User: Which surface of the Sphingobium quinol monooxygenase YgiN does this antibody Fv cover?

Target: MMLTILVTMTVKAEDADEFEAALNALIPLLRKTEPETLRFDCYRVARQDGVYRLLEAYTSREALDFHINNPATEAQRATFKRLLSGPTEVLTLTPLGGK

Starting Fv: VH: EVKLLESGGGLVQPGGSQKLSCAASGFDFSEFWMSWVRQAPGKGLEWIGEIGAGNTLKNYTPSLKDKFIISRDNAKNTLYLQMSKVRSEDTALYYCARNYLMSLDYWGQGTTLTVSS VL: DIVMTQAAFSNPVTLGTSASISCRSSKSILENSAYSYFYWYLQKPGQSPQLLIYQDSKRASGVPDRFSSSGSGTDFTLRISRVEAEDVGVYYCAQRIFDTVTFGGGTKLEIK

Here is the predicted structure of the unmutated complex.
């Protein structure tokens, strides 16, 4: 079934520019190569330099597994791993609706 | 037919270095993540790490990451494990495995590394 | 660090009866956790390991439906109905959390 997750990634403030550059490079690759990634909305947390939240949605668990293993974005995900200052946090969400 | 064939084992002195190889055939090697797993004599399986299809993202068991370097040559369909500063505890049968997404769906027969005292 | 605990030996079973192999993880796998995975592998005598169960409960290709996996949180059970002689070997559970895989110590299935 559809999977909705909230991901939090944290980097050192000094690495924020490099992290955001990799994120900005990854997003168009997702559009080109991941039709089953339904949502990938990225946010910088206000007044918390280096803290990011990503709202993601996938058609299935297999779609998420492809996203994690996608060769087209592997270089950017390697950059994220190098820059992370703590563990990635993931919450699975149940949509309640929206406007 | 998926085939994975490890090589490069043998006898190594403590403190030495060794490079293991895994030759892959029967599938498009460049599309798959690959893993190394070892098994000490009479012991269970120990995951060493994995490498992404693009040869840029690598994940290791934390206690092993400074001893082992995983690499690949997609033109030669070959996976490598570089070991440095080997100790007697590194004596094991070393397997390569293919990742299908998040699982290890095909395994080679393994190659034995023996670290002598 | 994650520790996967298995008893080294199962209770010996009679051919044609059911066997259960238990695995306990030191870190919970929640059903809705997108980055947590549970697996079962079988290593038959003298052979390389083979995948039995992936994505918590899905059978790998060629694995008979008499193999099933169940459990939640920290406790998981592999059930083998109608045990056959070819089922002899060591069964390993494994857990993946994000970018790290951990194997259990293995449980040897014995037939009396």
């Amino acid at each position: 079934m559809m999977l909705t997750i909230l991901v939090t990634m944290t980097v050192k403030a000094e690495d924020a520019d490099e992290f955001e550059a990799a994120l900005n490079a990854l997003i168009p690759l997702l559009r080109k190569t991941e039709p089953e990634t339904l949502r990938f909305d990225c946010y910088r947390v206000a007044r918390q330099d280096g803290v990011y939240r990503l709202l993601e949605a996938y058609t299935s668990r297999e779609a998420l597994d492809f996203h994690i293993n996608n060769p087209a974005t592997e270089a950017q995900r390697a950059t994220f791993k190098r820059l992370l200052s703590g563990p990635t946090e993931v919450l699975t969400l149940t949509p309640l609706g929206g406007k | 037919e998926v085939k994975l064939l490890e090589s490069g084992g043998g006898l190594v002195q403590p403190g030495g270095s060794q490079k293991l190889s895994c030759a892959a055939s029967g599938f498009d090697f460049s599309e798959f993540w690959m893993s190394w797993v070892r098994q000490a004599p009479g012991k269970g399986l120990e995951w060493i790490g994995e490498i992404g299809a693009g040869n840029t993202l690598k994940n290791y068991t934390p206690s092993l990451k400074d001893k082992f370097i995983i690499s690949r040559d997609n033109a030669k369909n070959t996976l490598y494990l570089q070991m440095s500063k080997v100790r007697s505890e590194d004596t094991a049968l070393y397997y390569c495995a293919r990742n299908y997404l998040m699982s290890l769906d095909y395994w080679g027969q393994g190659t034995t590394l023996t670290v002598s005292s | 660090d994650i520790v996967m605990t298995q008893a080294a030996f199962s209770n010996p079973v009679t051919l044609g009866t059911s066997a259960s192999i238990s695995c306990r993880s030191s870190k919970s796998i929640l059903e809705n956790s997108a980055y947590s995975y549970f697996y079962w592998y079988l290593q038959k005598p003298g052979q390389s390991p083979q995948l039995l169960i992936y994505q918590d409960s899905k059978r790998a290709s060629g694995v008979p439906d008499r193999f099933s996996s169940s459990g939640s949180g920290t406790d998981f059970t592999l059930r083998i109905s109608r045990v056959e002689a070819e089922d002899v070997g060591v069964y390993y559970c494994a857990q993946r959390i994000f970018d790290t895989v951990t194997f259990g110590g293995g449980t040897k299935l014995e037939i009396k």

Expert: Mainly a helical stretch from Arg61 to Lys81, plus the neighboring strand around Val90. Binder residues carry H: or L: for the heavy or light chain, numbered sequentially along each; target residues have no prefix. All structures and binding effects here are computed, not measured.

User: What happens with threonine in place of L:Ser33 and glutamate in place of L:Tyr37?

Expert: That mutant comes out far behind in the prediction and has no reliable pose. L:Ser33 only grazes the target, but L:Tyr37 lies against Arg61 and hydrogen-bonds to Asp65, which might repel a glutamate.

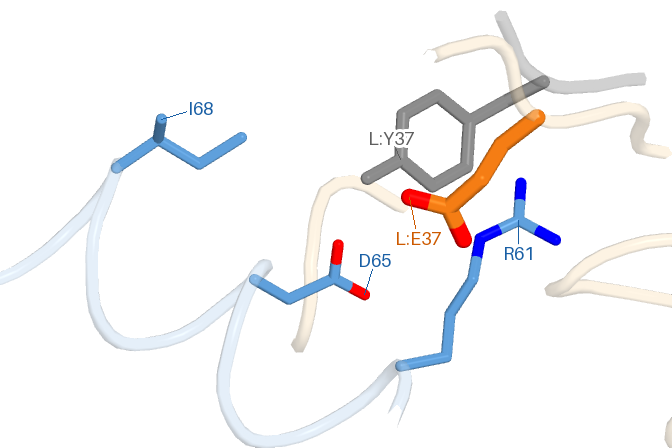
Glutamate in place of L:Tyr37 near Arg61 and Asp65, with the old side chain gray, the new orange and target residues blue. Dashes in these pictures mark polar contacts in a single prediction; the discussion ignores those that don't recur across predictions.

User: And glycine in place of L:Ser36, with phenylalanine in place of L:Tyr37?

Expert: The calculation strongly disfavors it and cannot place it confidently. Phenylalanine lacks the hydroxyl for bonding to Asp65, and glycine may loosen the backbone that bonds to Arg61.

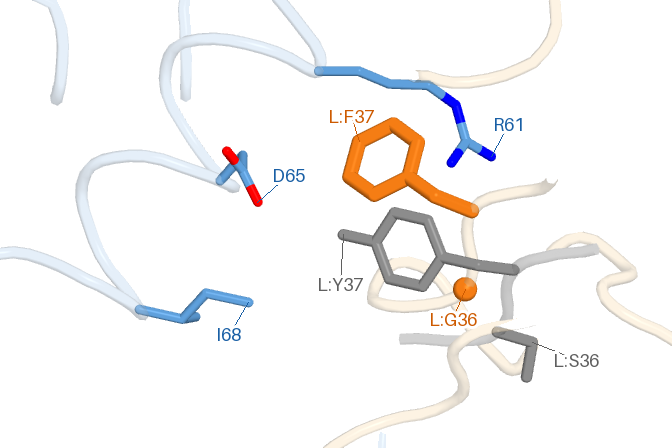
Glycine in place of L:Ser36 and phenylalanine in place of L:Tyr37, with Arg61, Asp65 and Ile68.

User: What about asparagine in place of H:Gly54 and phenylalanine in place of H:Leu57?

Expert: A much weaker binder is expected, with no settled pose. Both original backbones bond to Glu74, and the leucine rests on Glu74, Ala78 and Lys81. Added bulk may disturb that fit.

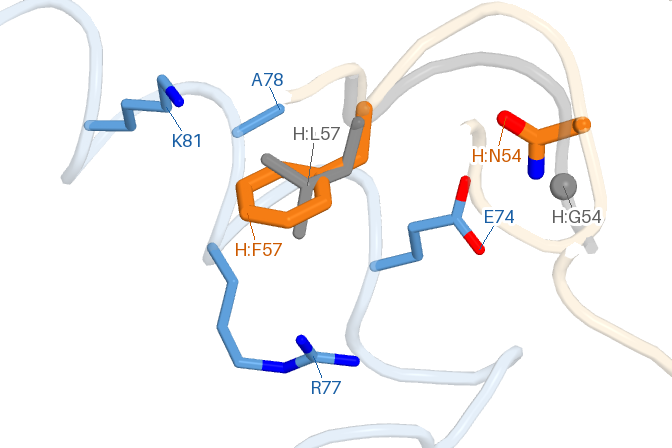
Asparagine in place of H:Gly54 and phenylalanine in place of H:Leu57, overlaid on the parent pose near Glu74, Ala78 and Lys81.

User: Phenylalanine in place of H:Trp33 and leucine in place of L:Arg59?

Expert: This comes out behind in the prediction, its placement uncertain. L:Arg59 has no lasting target contact, whereas H:Trp33 touches Asn69 and bonds to its backbone. Losing the indole hydrogen-bond donor is a plausible cost.

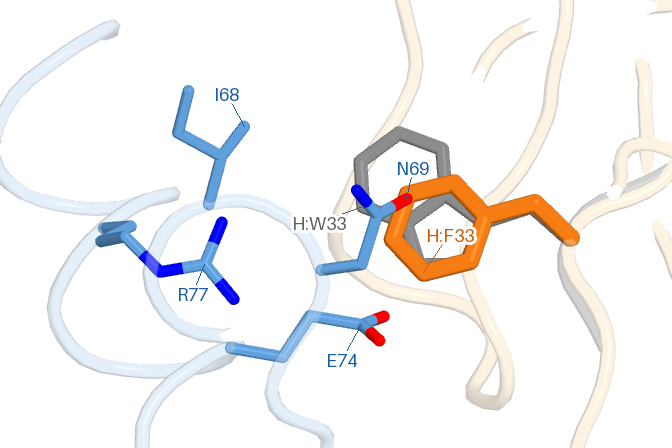
Phenylalanine in place of H:Trp33, overlaid on the parent pose near Ile68 and Asn69.

User: How about asparagine in place of L:Ser33 and tryptophan in place of L:Ser36?

Expert: The calculation favors this mutant, which becomes the parent sequence, the base for further edits. The asparagine only brushes the target, and the tryptophan loses serine's backbone bond to Arg61. However, L:Asn32 and L:Ala34 gain backbone bonds to Thr92, so the loop may sit better against the strand.

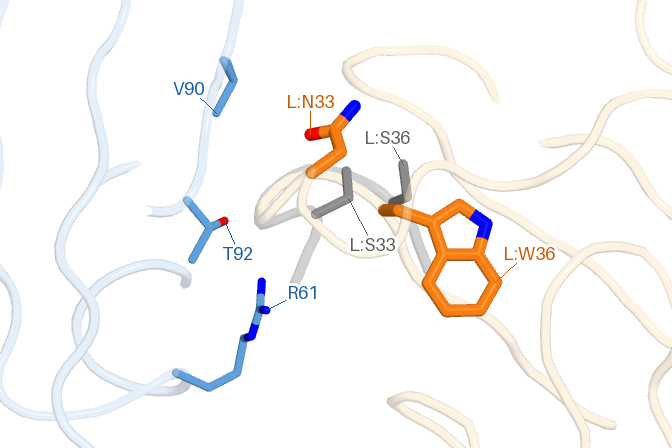
Asparagine in place of L:Ser33 and tryptophan in place of L:Ser36, with Arg61, Val90 and Thr92.

User: Tyrosine in place of H:Ala53 and arginine in place of L:Tyr35?

Expert: It is expected to be a far weaker binder, without a dependable pose. H:Ala53 fits against Pro71, where a ring could be crowded. L:Tyr35 covers Ile5, Leu64, Ile68 and Val90, a nonpolar patch probably ill suited to a charge.

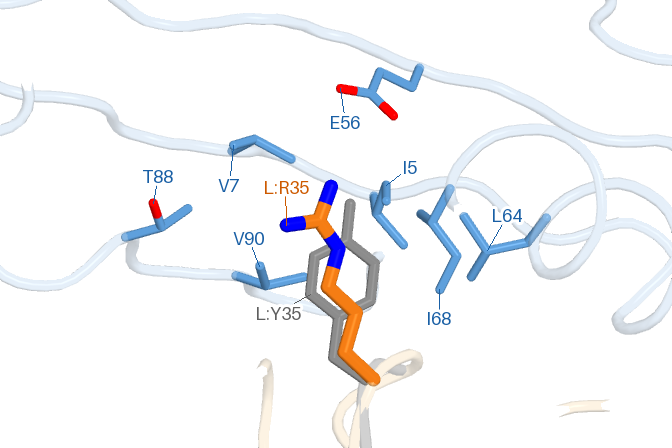
Arginine in place of L:Tyr35, with Ile5, Leu64, Ile68 and Val90.

User: Threonine in place of H:Gly54 and arginine in place of L:Tyr37?

Expert: This pair comes out ahead in the prediction and is carried forward. Threonine keeps the backbone bond to Glu74 and adds a side-chain bond and packing. Arginine turns the hydrogen bond with Asp65 into a salt bridge and bonds to Arg61's backbone, though it approaches that residue's positive charge. Either edit could supply the gain.

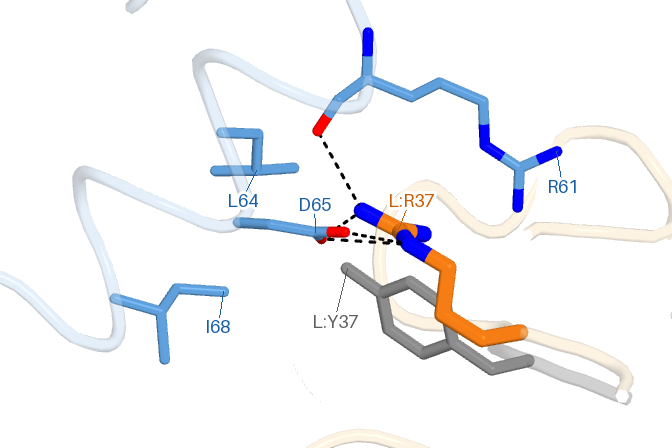
Arginine in place of L:Tyr37, with Arg61 and Asp65.

User: Asparagine in place of H:Gly52 and phenylalanine in place of L:Tyr35?

Expert: The mutant is heavily disfavored by the calculation, and no trustworthy pose emerges. H:Gly52 just reaches Glu74 and may leave no room for a side chain. Phenylalanine could preserve tyrosine's packing, so the old contacts do not clearly explain the drop.

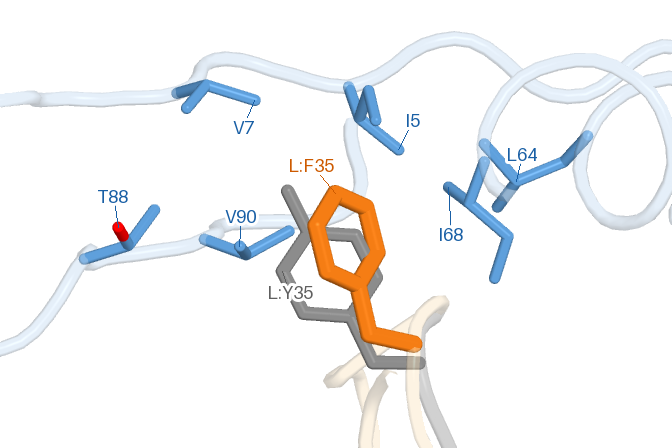
Phenylalanine in place of L:Tyr35, with Leu64, Ile68, Thr88 and Val90.

User: Threonine in place of L:Ala34 and aspartate in place of L:Tyr35?

Expert: The prediction puts it far behind. Threonine extends alanine's contact with Leu3 to Ile5, Leu64 and Thr92, but aspartate retains only Val90, giving up Leu64, Ile68 and Thr88. L:Asp56 also loses its salt bridge to Arg61. Replacing the ring on that nonpolar patch likely hurts.

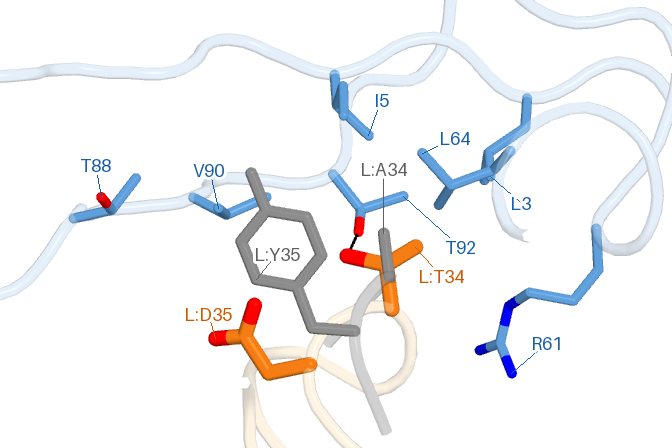
Threonine in place of L:Ala34 and aspartate in place of L:Tyr35, with Leu3, Leu64, Val90 and Thr92.

User: Aspartate in place of H:Asn59 and isoleucine in place of L:Asn33?

Expert: A weaker binder is expected. Aspartate converts a hydrogen bond with Lys81 into a salt bridge, and isoleucine gains contacts with Arg61 and Thr92. Losses elsewhere may outweigh these: H:Leu57 leaves Lys81, L:Tyr35 leaves Thr88, and L:Asn32 drops a bond to Thr92.

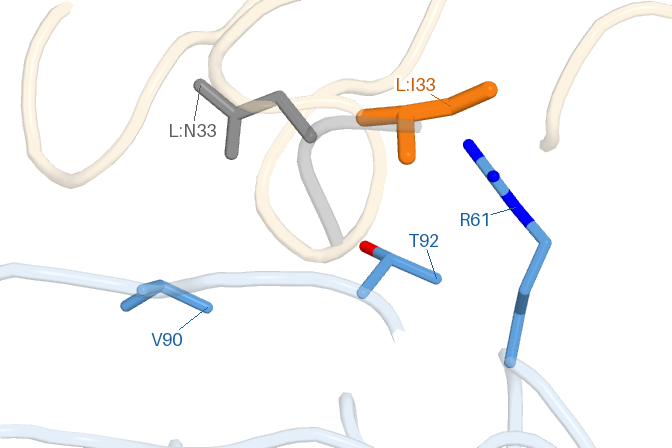
Isoleucine in place of L:Asn33, with Arg61, Val90 and Thr92.

User: Serine in place of H:Thr56 and arginine in place of H:Met102?

Expert: This is expected to be a stronger binder, and it takes over as the parent sequence. Serine gives up threonine's bonds to Glu74 in this model. Arginine preserves methionine's packing against Asp65 and Ile68 while adding a salt bridge to Asp65, making it the likelier contributor.

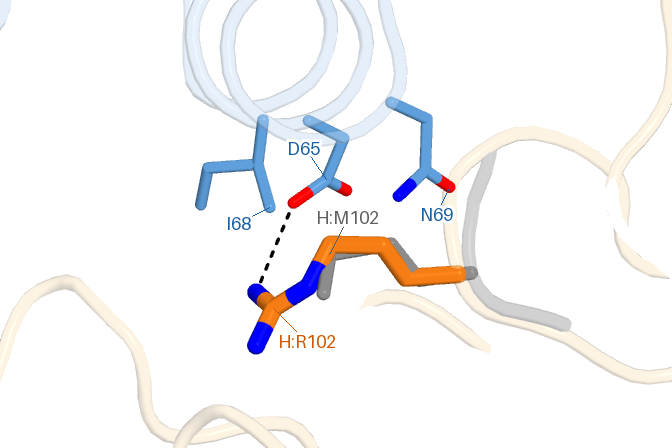
Arginine in place of H:Met102, with Asp65, Ile68 and Asn69.

User: Tyrosine in place of both L:Arg37 and L:Asp56?

Expert: It comes out about level in the prediction, so the parent sequence stays. L:Tyr37 hydrogen-bonds to Asp65 and removes a positive charge beside Arg61, while H:Arg102 trades its Asp65 salt bridge for a bond to Asn69. L:Tyr56 forfeits aspartate's salt bridge to Arg61. Gains and losses may cancel.

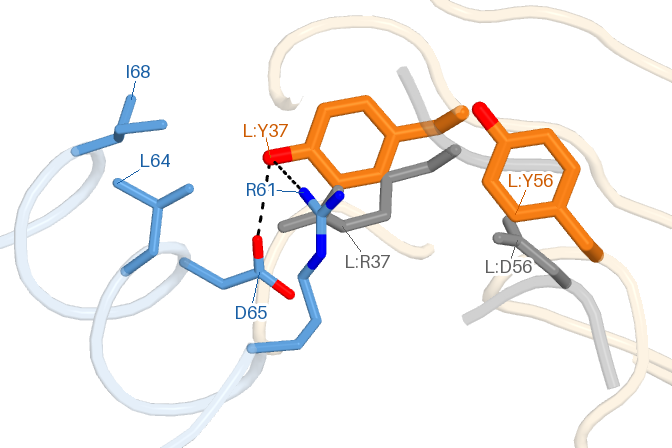
Tyrosine in place of L:Arg37 and L:Asp56, with Arg61 and Asp65.

User: Serine in place of H:Leu101 and arginine in place of L:Tyr35?

Expert: The calculation disfavors this by a wide margin and leaves the pose unresolved. H:Leu101 lies against Glu62, Asp65 and Phe66, and L:Tyr35 against the nonpolar patch, so the edits probably weaken two packing sites at once.

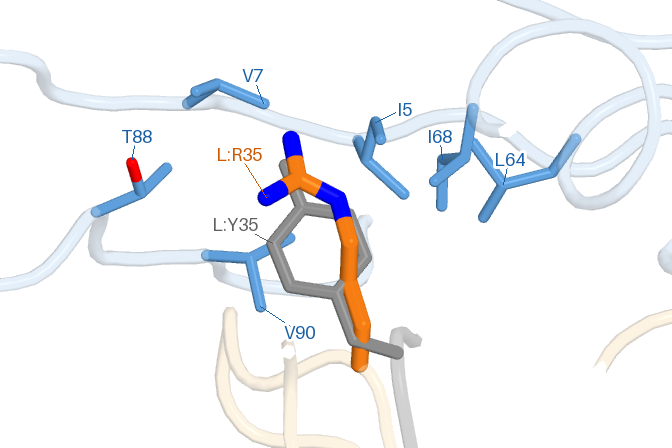
Arginine in place of L:Tyr35, overlaid on the parent pose near Leu64, Ile68 and Val90.

User: Glutamine in place of H:Glu31 and tyrosine in place of L:Arg37?

Expert: The mutant comes out ahead in the prediction, and both edits are kept. Tyrosine again bonds to Asp65, and H:Arg102 shifts its bonding to Asn69. Glutamine, like glutamate, merely skims Pro71. Unlike the earlier reversion to tyrosine, this one retains L:Asp56 and removes the charge at H:31; either difference could matter.

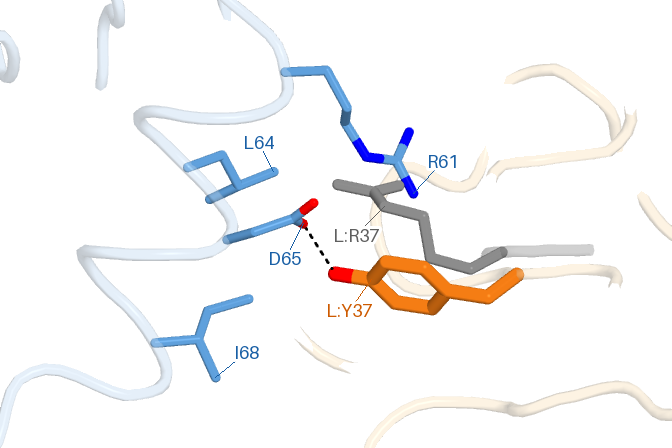
Tyrosine in place of L:Arg37, with Arg61, Asp65 and Ile68.

User: Glycine in place of H:Ala53 and serine in place of H:Leu101?

Expert: It is disfavored by the calculation. Glycine keeps the backbone bond to Glu74 but loses Pro71, which H:Thr54 picks up. Serine bonds to Asp65 but abandons leucine's packing on Glu62, Asp65 and Phe66, probably a poor exchange.

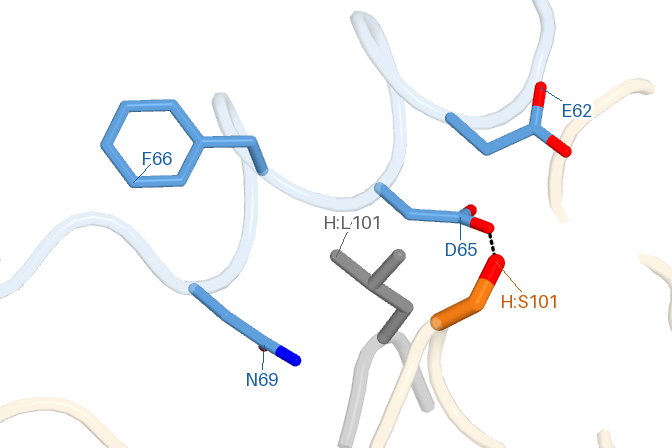
Serine in place of H:Leu101, with Glu62, Asp65 and Phe66.

User: Isoleucine in place of H:Leu101 and lysine in place of H:Arg102?

Expert: Expect a much weaker binder. Isoleucine touches only Asp65, losing Glu62 and Phe66. Lysine keeps Ile68 and the bond to Asn69 but no longer rests on Asp65. Shape seems to matter here even when hydrophobicity and charge are conserved.

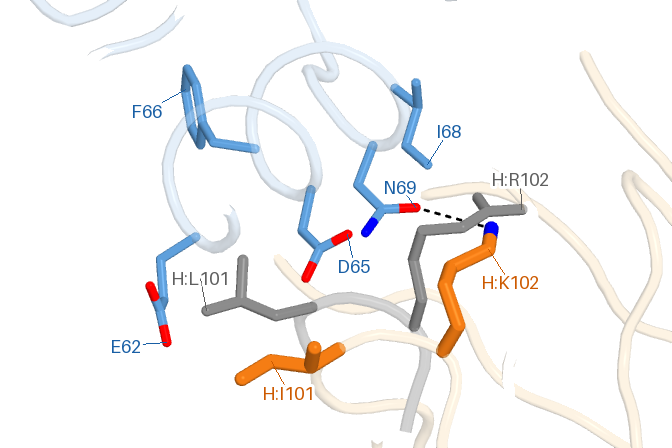
Isoleucine in place of H:Leu101 and lysine in place of H:Arg102, with Glu62, Asp65, Phe66 and Ile68.

User: Which design is best overall, and what does this target want?

Expert: The best carries H:Gln31, H:Thr54, H:Ser56, H:Arg102, L:Asn33 and L:Trp36, with L:Tyr37 restored. It is expected to be a far stronger binder than the start, with a confidently modelled interface.

Final Fv: VH: EVKLLESGGGLVQPGGSQKLSCAASGFDFSQFWMSWVRQAPGKGLEWIGEIGATNSLKNYTPSLKDKFIISRDNAKNTLYLQMSKVRSEDTALYYCARNYLRSLDYWGQGTTLTVSS VL: DIVMTQAAFSNPVTLGTSASISCRSSKSILENNAYWYFYWYLQKPGQSPQLLIYQDSKRASGVPDRFSSSGSGTDFTLRISRVEAEDVGVYYCAQRIFDTVTFGGGTKLEIK

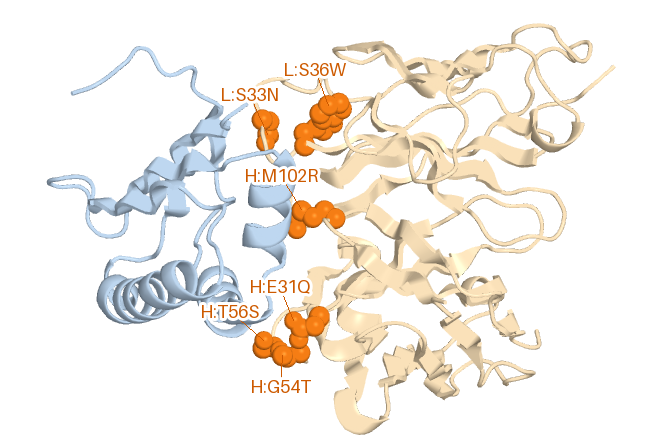
The final complex, with the target pale blue, the binder pale orange and side chains differing from the start as orange spheres.

Because edits come in pairs, individual preferences are inferences. The predictions favor tyrosine at L:35 over Ile68, Thr88 and Val90, leucine at H:101 against Glu62 and Phe66, and tryptophan at H:33 on Asn69. Around Asp65, they favor long side chains that both pack and donate hydrogen bonds: arginine at H:102, and tyrosine or arginine at L:37.

Glu74 suits small residues offering backbone or hydroxyl bonds, as H:Ala53, H:Thr54 and H:Ser56 do, with H:Leu57 packing alongside. At the edges, L:Asn32 bonds to Thr92, L:Lys58 pairs with Glu62, and H:Asn59 and L:Asp99 hold Lys81.

The predictions argue against replacing L:Tyr35, especially with a charge, putting glutamate or phenylalanine at L:37, adding bulk at H:52, H:53 or H:57, and shortening or reshaping H:Leu101.